Substitutions in a minibinder against an LRAT domain-containing protein

The target is an LRAT domain-containing protein from a teleost fish, possibly just one domain of it. Its binding site combines helices and loops, with many aromatic and aliphatic side chains among charged and polar ones.

Target sequence: MKSHLKERSLRSPRPLLSNPRPCVQTHSRTQLFPGDIVEYPRNKYFSHFAVYYGERDGVAYVAHLTCRDSDSKLPLFGRALRSEVKLDPLELLGKKYKVSNMLDDSFSVRDFYGAVKPDIDQLIGRQLTFDILFHNSEHQATLLRYGVKKSQQIERIYAHIQPAWKNLFEEKQL

The starting binder, 68 residues in three helices: QIYTIEELLEALDALEDFAKDVFEDDPEKLKELRELFAEARREIRKSSPENAEEVFIEALNYILLFAQ

This is the structural model for those sequences.
Amino acid sequence: MKSHLKERSLRSPRPLLSNPRPCVQTHSRTQLFPGDIVEYPRNKYFSHFAVYYGERDGVAYVAHLTCRDSDSKLPLFGRALRSEVKLDPLELLGKKYKVSNMLDDSFSVRDFYGAVKPDIDQLIGRQLTFDILFHNSEHQATLLRYGVKKSQQIERIYAHIQPAWKNLFEEKQL
Amino acid sequence: QIYTIEELLEALDALEDFAKDVFEDDPEKLKELRELFAEARREIRKSSPENAEEVFIEALNYILLFAQ
């Protein structure tokens, strides 16, 4: 006996005004546990990554590294990219997402309430000076869940460009 | 310094081919990416050989940030 009997139009989008009638909810949310890495596909090769934080007042939240690039044009090279960790509603980042705990077999999983949540809470609101090659949203998610910075999506890019370049980027990763 | 300027430009060519594949259905993003690649090539060509790898890494950062 599954939940969609209880879900008849209850989970429609929530407009600020109750009129006009909101859309009928057409899907159920993936089961998530705090500390899960959530992957949001963006295109054929790139995804955005977050860590499931939990619920507040019935709203599910994720923690994710996002770029603070507020400039509308890209300047000359040499500027450090700025980022921050934010808490955002799970569904605001996208409707299509999946659990992506791909390194659970390779690394120890950090305790969410004892380690991961405190780290997230200390990071929120702080400006971070990182670059996308060595500290992107996937790196941040794996750093939180596993204590290591790994980005399989960046490793795939290295393999596409030239396999020899992989060593250069791995030397700069830590 | 591990790589020559020519090798770095070849790597940009390969990256641009990858970006065209990734964003084949997004012509607005491809237009902006083309401009970033052109700027990256200009900066690498005018850099000294000892600085070219750092310029290349900075170019990759901007391009990949935009691609996300």
């Amino acid at each position: 006996m599954k939940s969609h009997l209880k879900e008849r139009s209850l989970r429609s989008p929530r407009p600020l005004l109750s009129n006009p009638r909101p859309c009928v909810q057409t899907h159920s949310r993936t089961q998530l546990f705090p500390g899960d890495i959530v992957e949001y596909p963006r295109n054929k090769y790139f995804s955005h990554f977050a860590v499931y934080y939990g619920e507040r007042d019935g709203v599910a939240y994720v923690a994710h590294l996002t770029c603070r690039d507020s400039d509308s044009k890209l300047p000359l090279f040499g500027r450090a990219l700025r980022s921050e960790v934010k808490l955002d509603p799970l569904e605001l980042l996208g409707k299509k997402y999946k659990v992506s705990n791909m390194l659970d077999d390779s690394f120890s999983v950090r305790d969410f309430y004892g380690a991961v949540k405190p780290d997230i809470d200390q990071l929120i609101g702080r400006q971070l000076t990182f670059d996308i090659l060595f500290h992107n949203s996937e790196h941040q998610a794996t750093l939180l869940r596993y204590g290591v910075k790994k980005s399989q999506q960046i490793e795939r890019i290295y393999a596409h460009i030239q396999p020899a370049w992989k060593n250069l980027f791995e030397e700069k990763q830590l | 310094q591990i790589y020559t300027i020519e090798e770095l430009l070849e790597a940009l060519d390969a990256l641009e081919d990858f970006a065209k594949d990734v964003f084949e259905d997004d012509p607005e993003k491809l237009k902006e990416l083309r401009e970033l690649f052109a700027e990256a090539r200009r900066e690498i060509r005018k850099s000294s050989p000892e600085n070219a790898e750092e310029v290349f890494i900075e170019a990759l950062n901007y391009i990949l940030l935009f691609a996300q």

All structures and effects on binding described here are computed estimates, not measurements.

Binder helix 1 runs from target W165 past I161 to K44, Y45 and F46. Helix 2 meets target F77, and helix 3 touches target F77, I132, L133 and F169, among others. Each mutant is made from the working design, the best sequence so far.

Following D21N/F56I, the binder is predicted to bind less tightly. Binder D21 normally forms a salt bridge with target K44 and a hydrogen bond with Y45, while binder F56 rests on target W165. Losing the charge or the aromatic ring could matter, but the mutant cannot be placed reliably enough to tell.

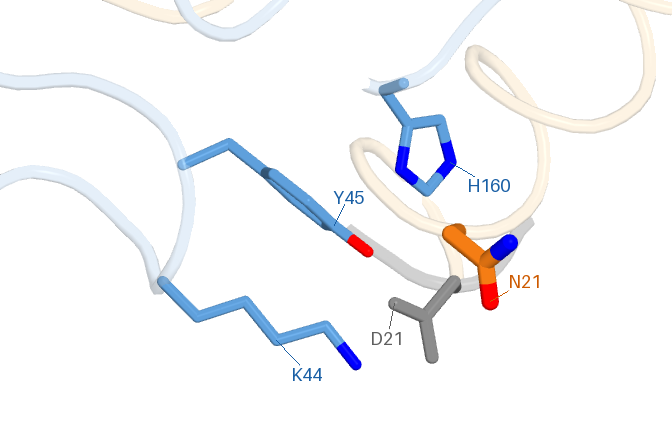
D21N beside target K44, Y45 and H160, with the old side chain gray, the new one orange and target residues blue. Each close-up shows one of several predicted models, with close polar atoms joined by dashes; only those that persist from model to model count as bonds in the text.

Once L8V/D21E is in the sequence, predicted affinity is about unchanged. The shorter valine only grazes target W165, and the glutamate keeps the hydrogen bond to target Y45 without the salt bridge. That charge pair therefore seems dispensable here.

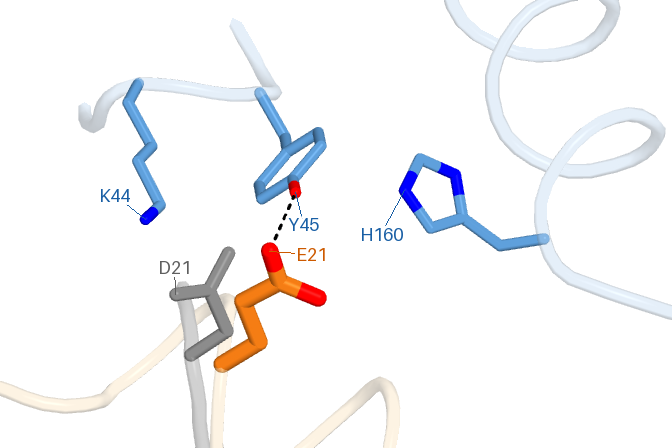
D21E with target K44, Y45 and H160.

As a result of E7V/N61F, affinity is expected to fall. Binder E7 hardly reaches the target, whereas binder N61 hydrogen-bonds to the backbone of target I132 and L133. A phenyl ring cannot make such bonds, which is a plausible cause, though the mutant has no dependable modelled position.

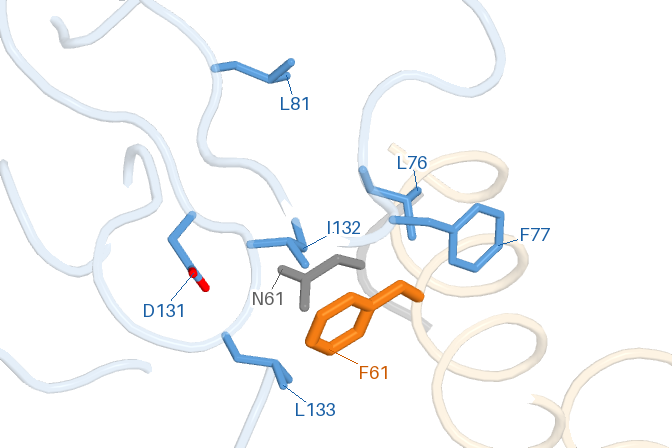
N61F among target F77, D131, I132 and L133.

As far as predicted binding goes, Y3Q/Q68L is roughly neutral. Binder position 3 gives up its packing on target W165 and its hydrogen bond to the A164 backbone. Leucine at binder 68 keeps target I132 and adds F46, so gains and losses may cancel.

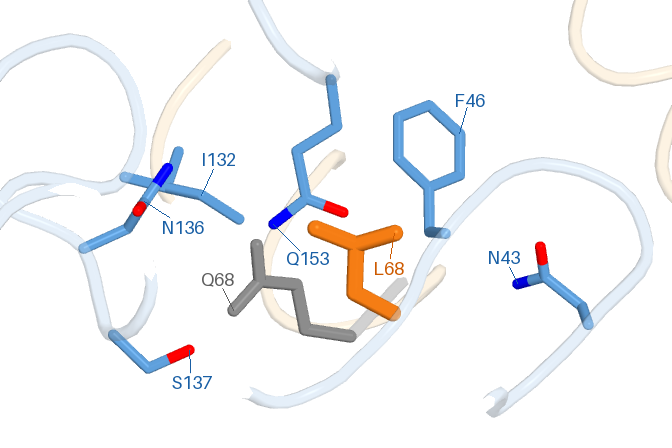
Q68L near target F46, I132, N136 and Q153.

Under A14F/L36M/E39S, modelled binding is essentially unaffected. The phenylalanine meets target I161 and the methionine target L76, while the serine largely lets go of target F77. Some helix 3 contacts also disappear, a reminder that new packing in one place need not improve the whole.

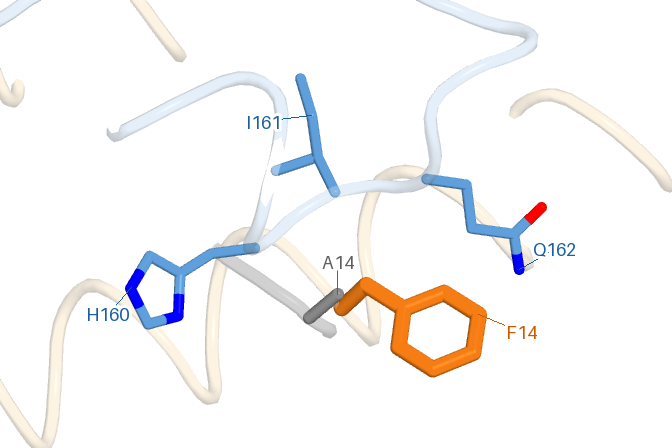
A14F beside target H160, I161 and Q162.

Following D21E/L60A, the binder is predicted to bind about as tightly as the working design. This time the glutamate keeps the salt bridge to target K44 and hydrogen-bonds to Y45 and H160. The alanine surrenders most of leucine's contact with target L133 and F169, a loss that is either tolerated or offset.

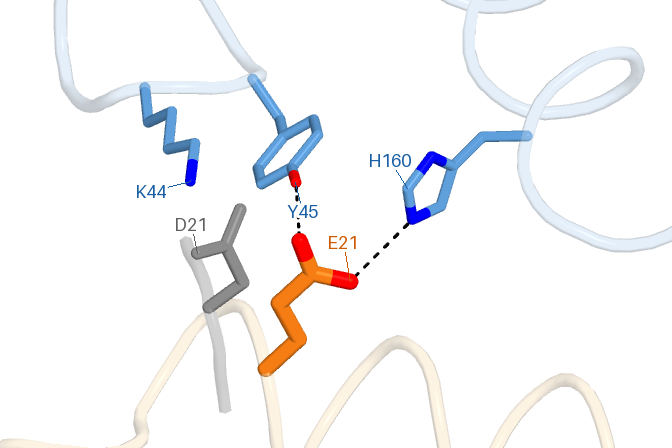
D21E shown against target K44, Y45 and H160.

Once V22Y/E39I is in the sequence, predicted affinity is lower. Binder V22 sits against target Y45 and F46, and binder E39 against target F77. Tyrosine may be too bulky for the valine's space, but without a trustworthy placement of the mutant this remains a guess.

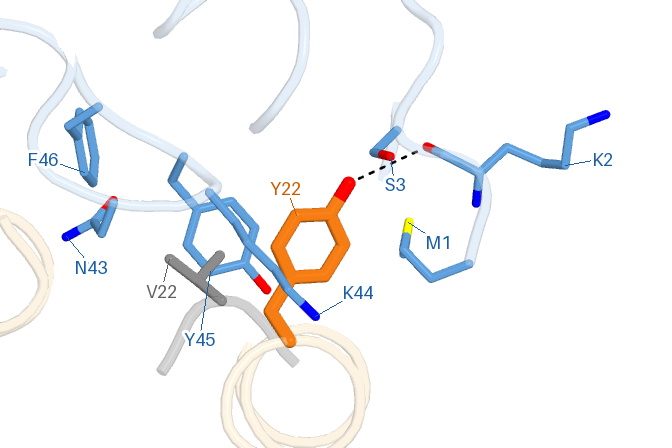
V22Y near target N43, K44, Y45 and F46.

As a result of Y3P/F23N/E35A, computed affinity is neither clearly gained nor lost. Proline loses the tyrosine's hydrogen bond to target A164 and only brushes W165, and binder positions 23 and 35 have little or no target contact either way. Again the starting design seems able to spare its Y3.

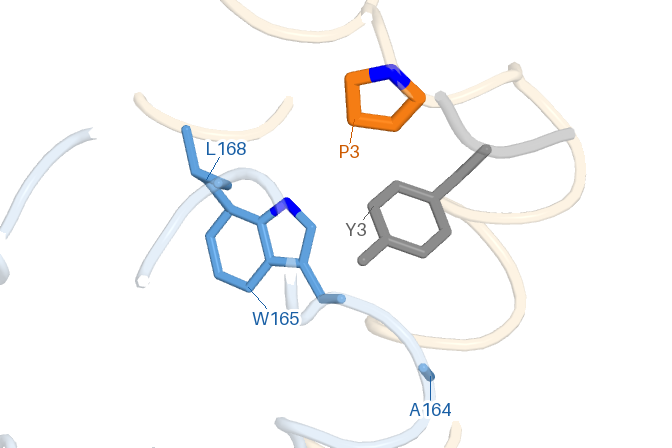
Y3P beside target A164, W165 and L168.

As far as predicted binding goes, L8T/Q68M is strongly beneficial. Glutamine at binder 68 touches only target I132, but methionine also reaches F46, N136, Q153 and I154. The threonine loses leucine's contact with target W165. A long, flexible, nonpolar side chain at 68 is the likelier explanation, reaching further than leucine did there, although neither substitution is tested alone. This mutant becomes the working design.

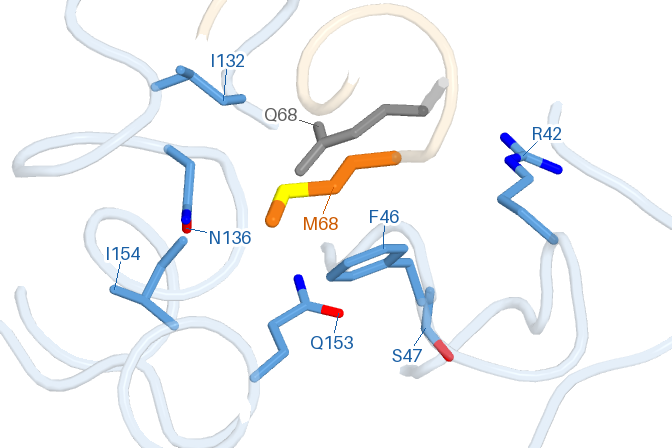
Q68M among target F46, I132, N136, Q153 and I154.

Under A11D/A19L/I57M, modelled binding is much better. Where alanine simply lay against target W165, binder D11 hydrogen-bonds to W165 and to both the side chain and backbone of target Q162. Such partners can repay the cost of taking a carboxylate out of water. Binder L19 gains contact with target F46, and position 57 trades target L168 for F169. The binder also shifts as a whole, so the credit cannot be divided. All three substitutions are carried forward.

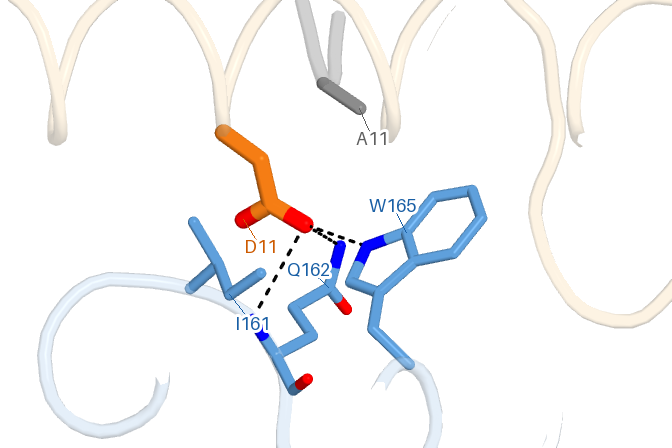
A11D with target I161, Q162 and W165.

Following L15G/E53Q, the binder is predicted to bind far less tightly. Glycine removes the leucine's packing on target I157 and may also destabilize helix 1. The glutamine loses the contacts that binder E53 makes with target W165 and L168, and binder I2 loses its hold on target A164 and L168. Either substitution could be responsible.

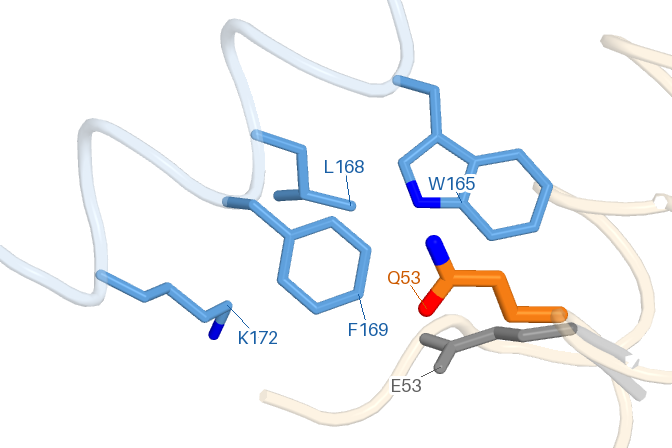
E53Q near target W165, L168, F169 and K172.

Once F23K/E39M is in the sequence, expected affinity is about the same. Binder position 23 only skims target N43 with either side chain, and the methionine drops the glutamate's contact with target L76. Both positions appear peripheral.

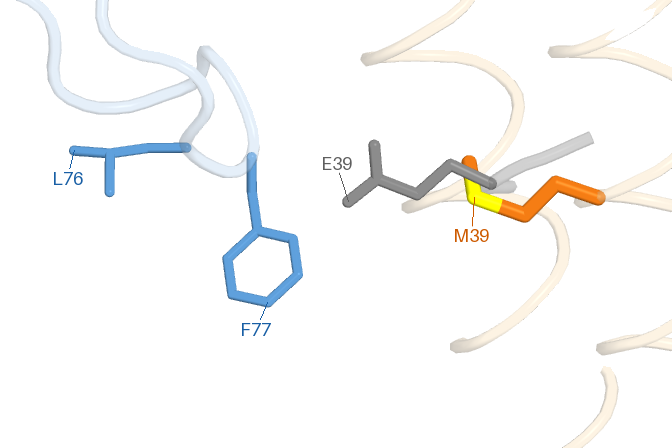
E39M beside target L76 and F77.

As a result of L15K/D21Y, a great deal of predicted affinity is lost. Lysine puts a charge where leucine lies against target I157, and tyrosine removes the acid that pairs with target K44. No reliable bound arrangement emerges, so these are inferences, though both replacements of binder L15 are consistent with a need for nonpolar bulk.

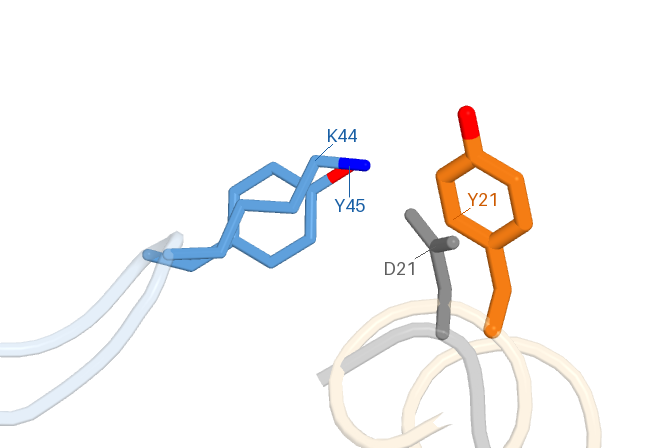
D21Y, with the mutant laid onto the earlier design's pose, beside target K44 and Y45.

As far as predicted binding goes, F18Y/E43Y is beneficial. Binder Y18 keeps the ring's contacts with target Y45, I157 and H160, though not R156, while binder position 43 loses contact with target F77. These local changes do not explain the gain. It may come from repacking nearby, as binder L15 moves from target I157 to I161, binder L60 takes up I157, and binder M57 reaches target L133. Both substitutions join the working design.

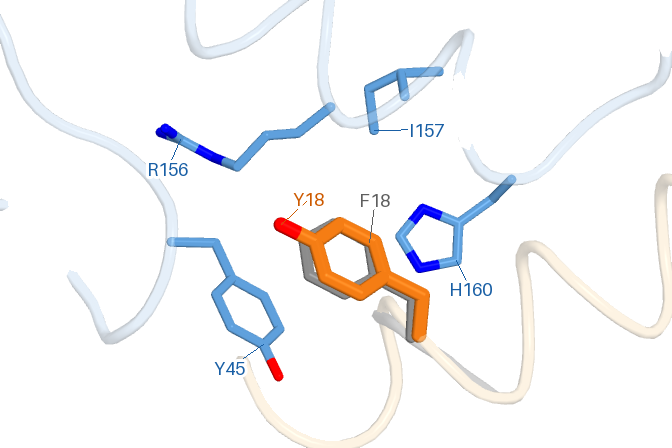
F18Y, with the old binder laid onto the new pose, among target Y45, R156, I157 and H160.

Under E58N/F66A, modelled binding is much worse. The asparagine still lies against target F77, and binder position 66 has no lasting target contact before or after, so the direct contacts say little. Further away, binder E7 and D11 each lose a hydrogen bond to target Q162. Removing the large phenylalanine may disturb the binder's own packing, or the glutamate may matter.

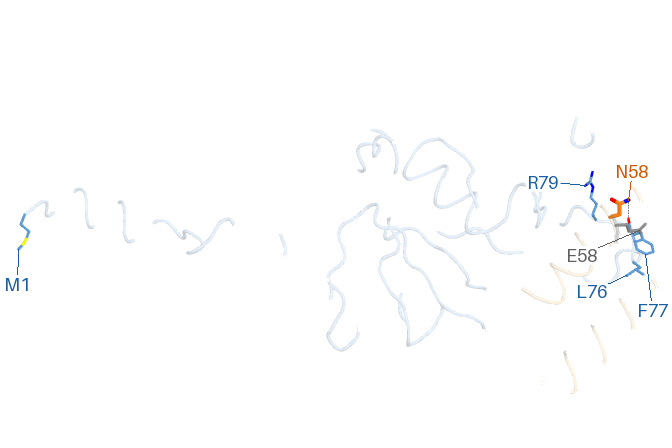
E58N near target L76, F77 and R79.

Following E58D/L64M, the binder is expected to bind far less tightly. Aspartate keeps the charge but is shorter and scarcely reaches target F77. Methionine retains leucine's contacts with target I132 and I157 and adds F46. Both mutants that shorten binder E58 fare badly, which suggests that its length matters, but each carries a second substitution.

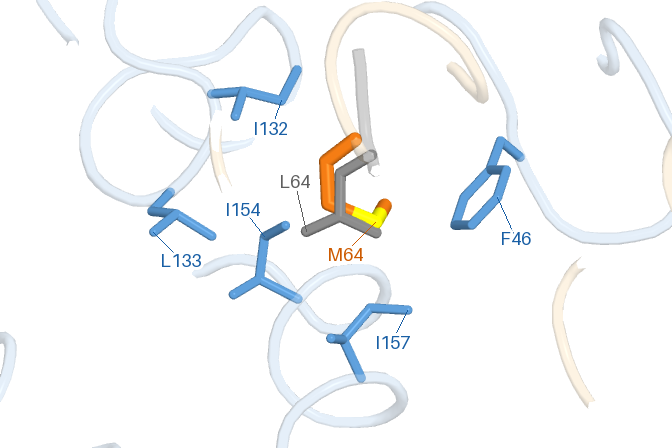
L64M among target F46, I132, L133, I154 and I157.

The best design overall carries L8T/A11D/F18Y/A19L/E43Y/I57M/Q68M. It is predicted to bind far better than the start, with a confidently modelled interface.

Final sequence: QIYTIEETLEDLDALEDYLKDVFEDDPEKLKELRELFAEARRYIRKSSPENAEEVFMEALNYILLFAM

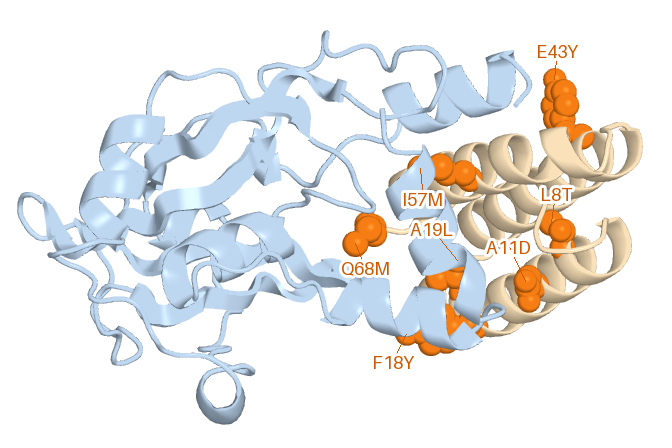
The final complex, with the target pale blue, the binder pale orange and side chains that differ from the start as orange spheres.

The predictions favor an interface carried by binder helices 1 and 3. On helix 1, they favor a hydrogen-bond acceptor such as D11 for target Q162 and W165, a nonpolar L15 near target I157 and I161, and an aromatic ring at 18 against target Y45 and H160. Aliphatic binder residues at 19 and 22 cover target F46, and either acid at 21 suits target K44 and Y45.

Along helix 3 and its tail, they favor methionine at 57 for target L133 and F169, the small polar N61 beside target I132 and L133, and methionine at 68 for target F46, I132 and Q153. They also support keeping binder E53 near target W165 and K172, binder E58 on target F77, and binder L64 against target I132 and I157. Binder positions 8, 23 and 39 appear more forgiving.

The predictions argue against glycine or lysine at binder 15, loss of the acid at 21, bulky rings at 22 or 61, and a shorter side chain at 58. Because substitutions always come in groups here, each of these preferences is an inference.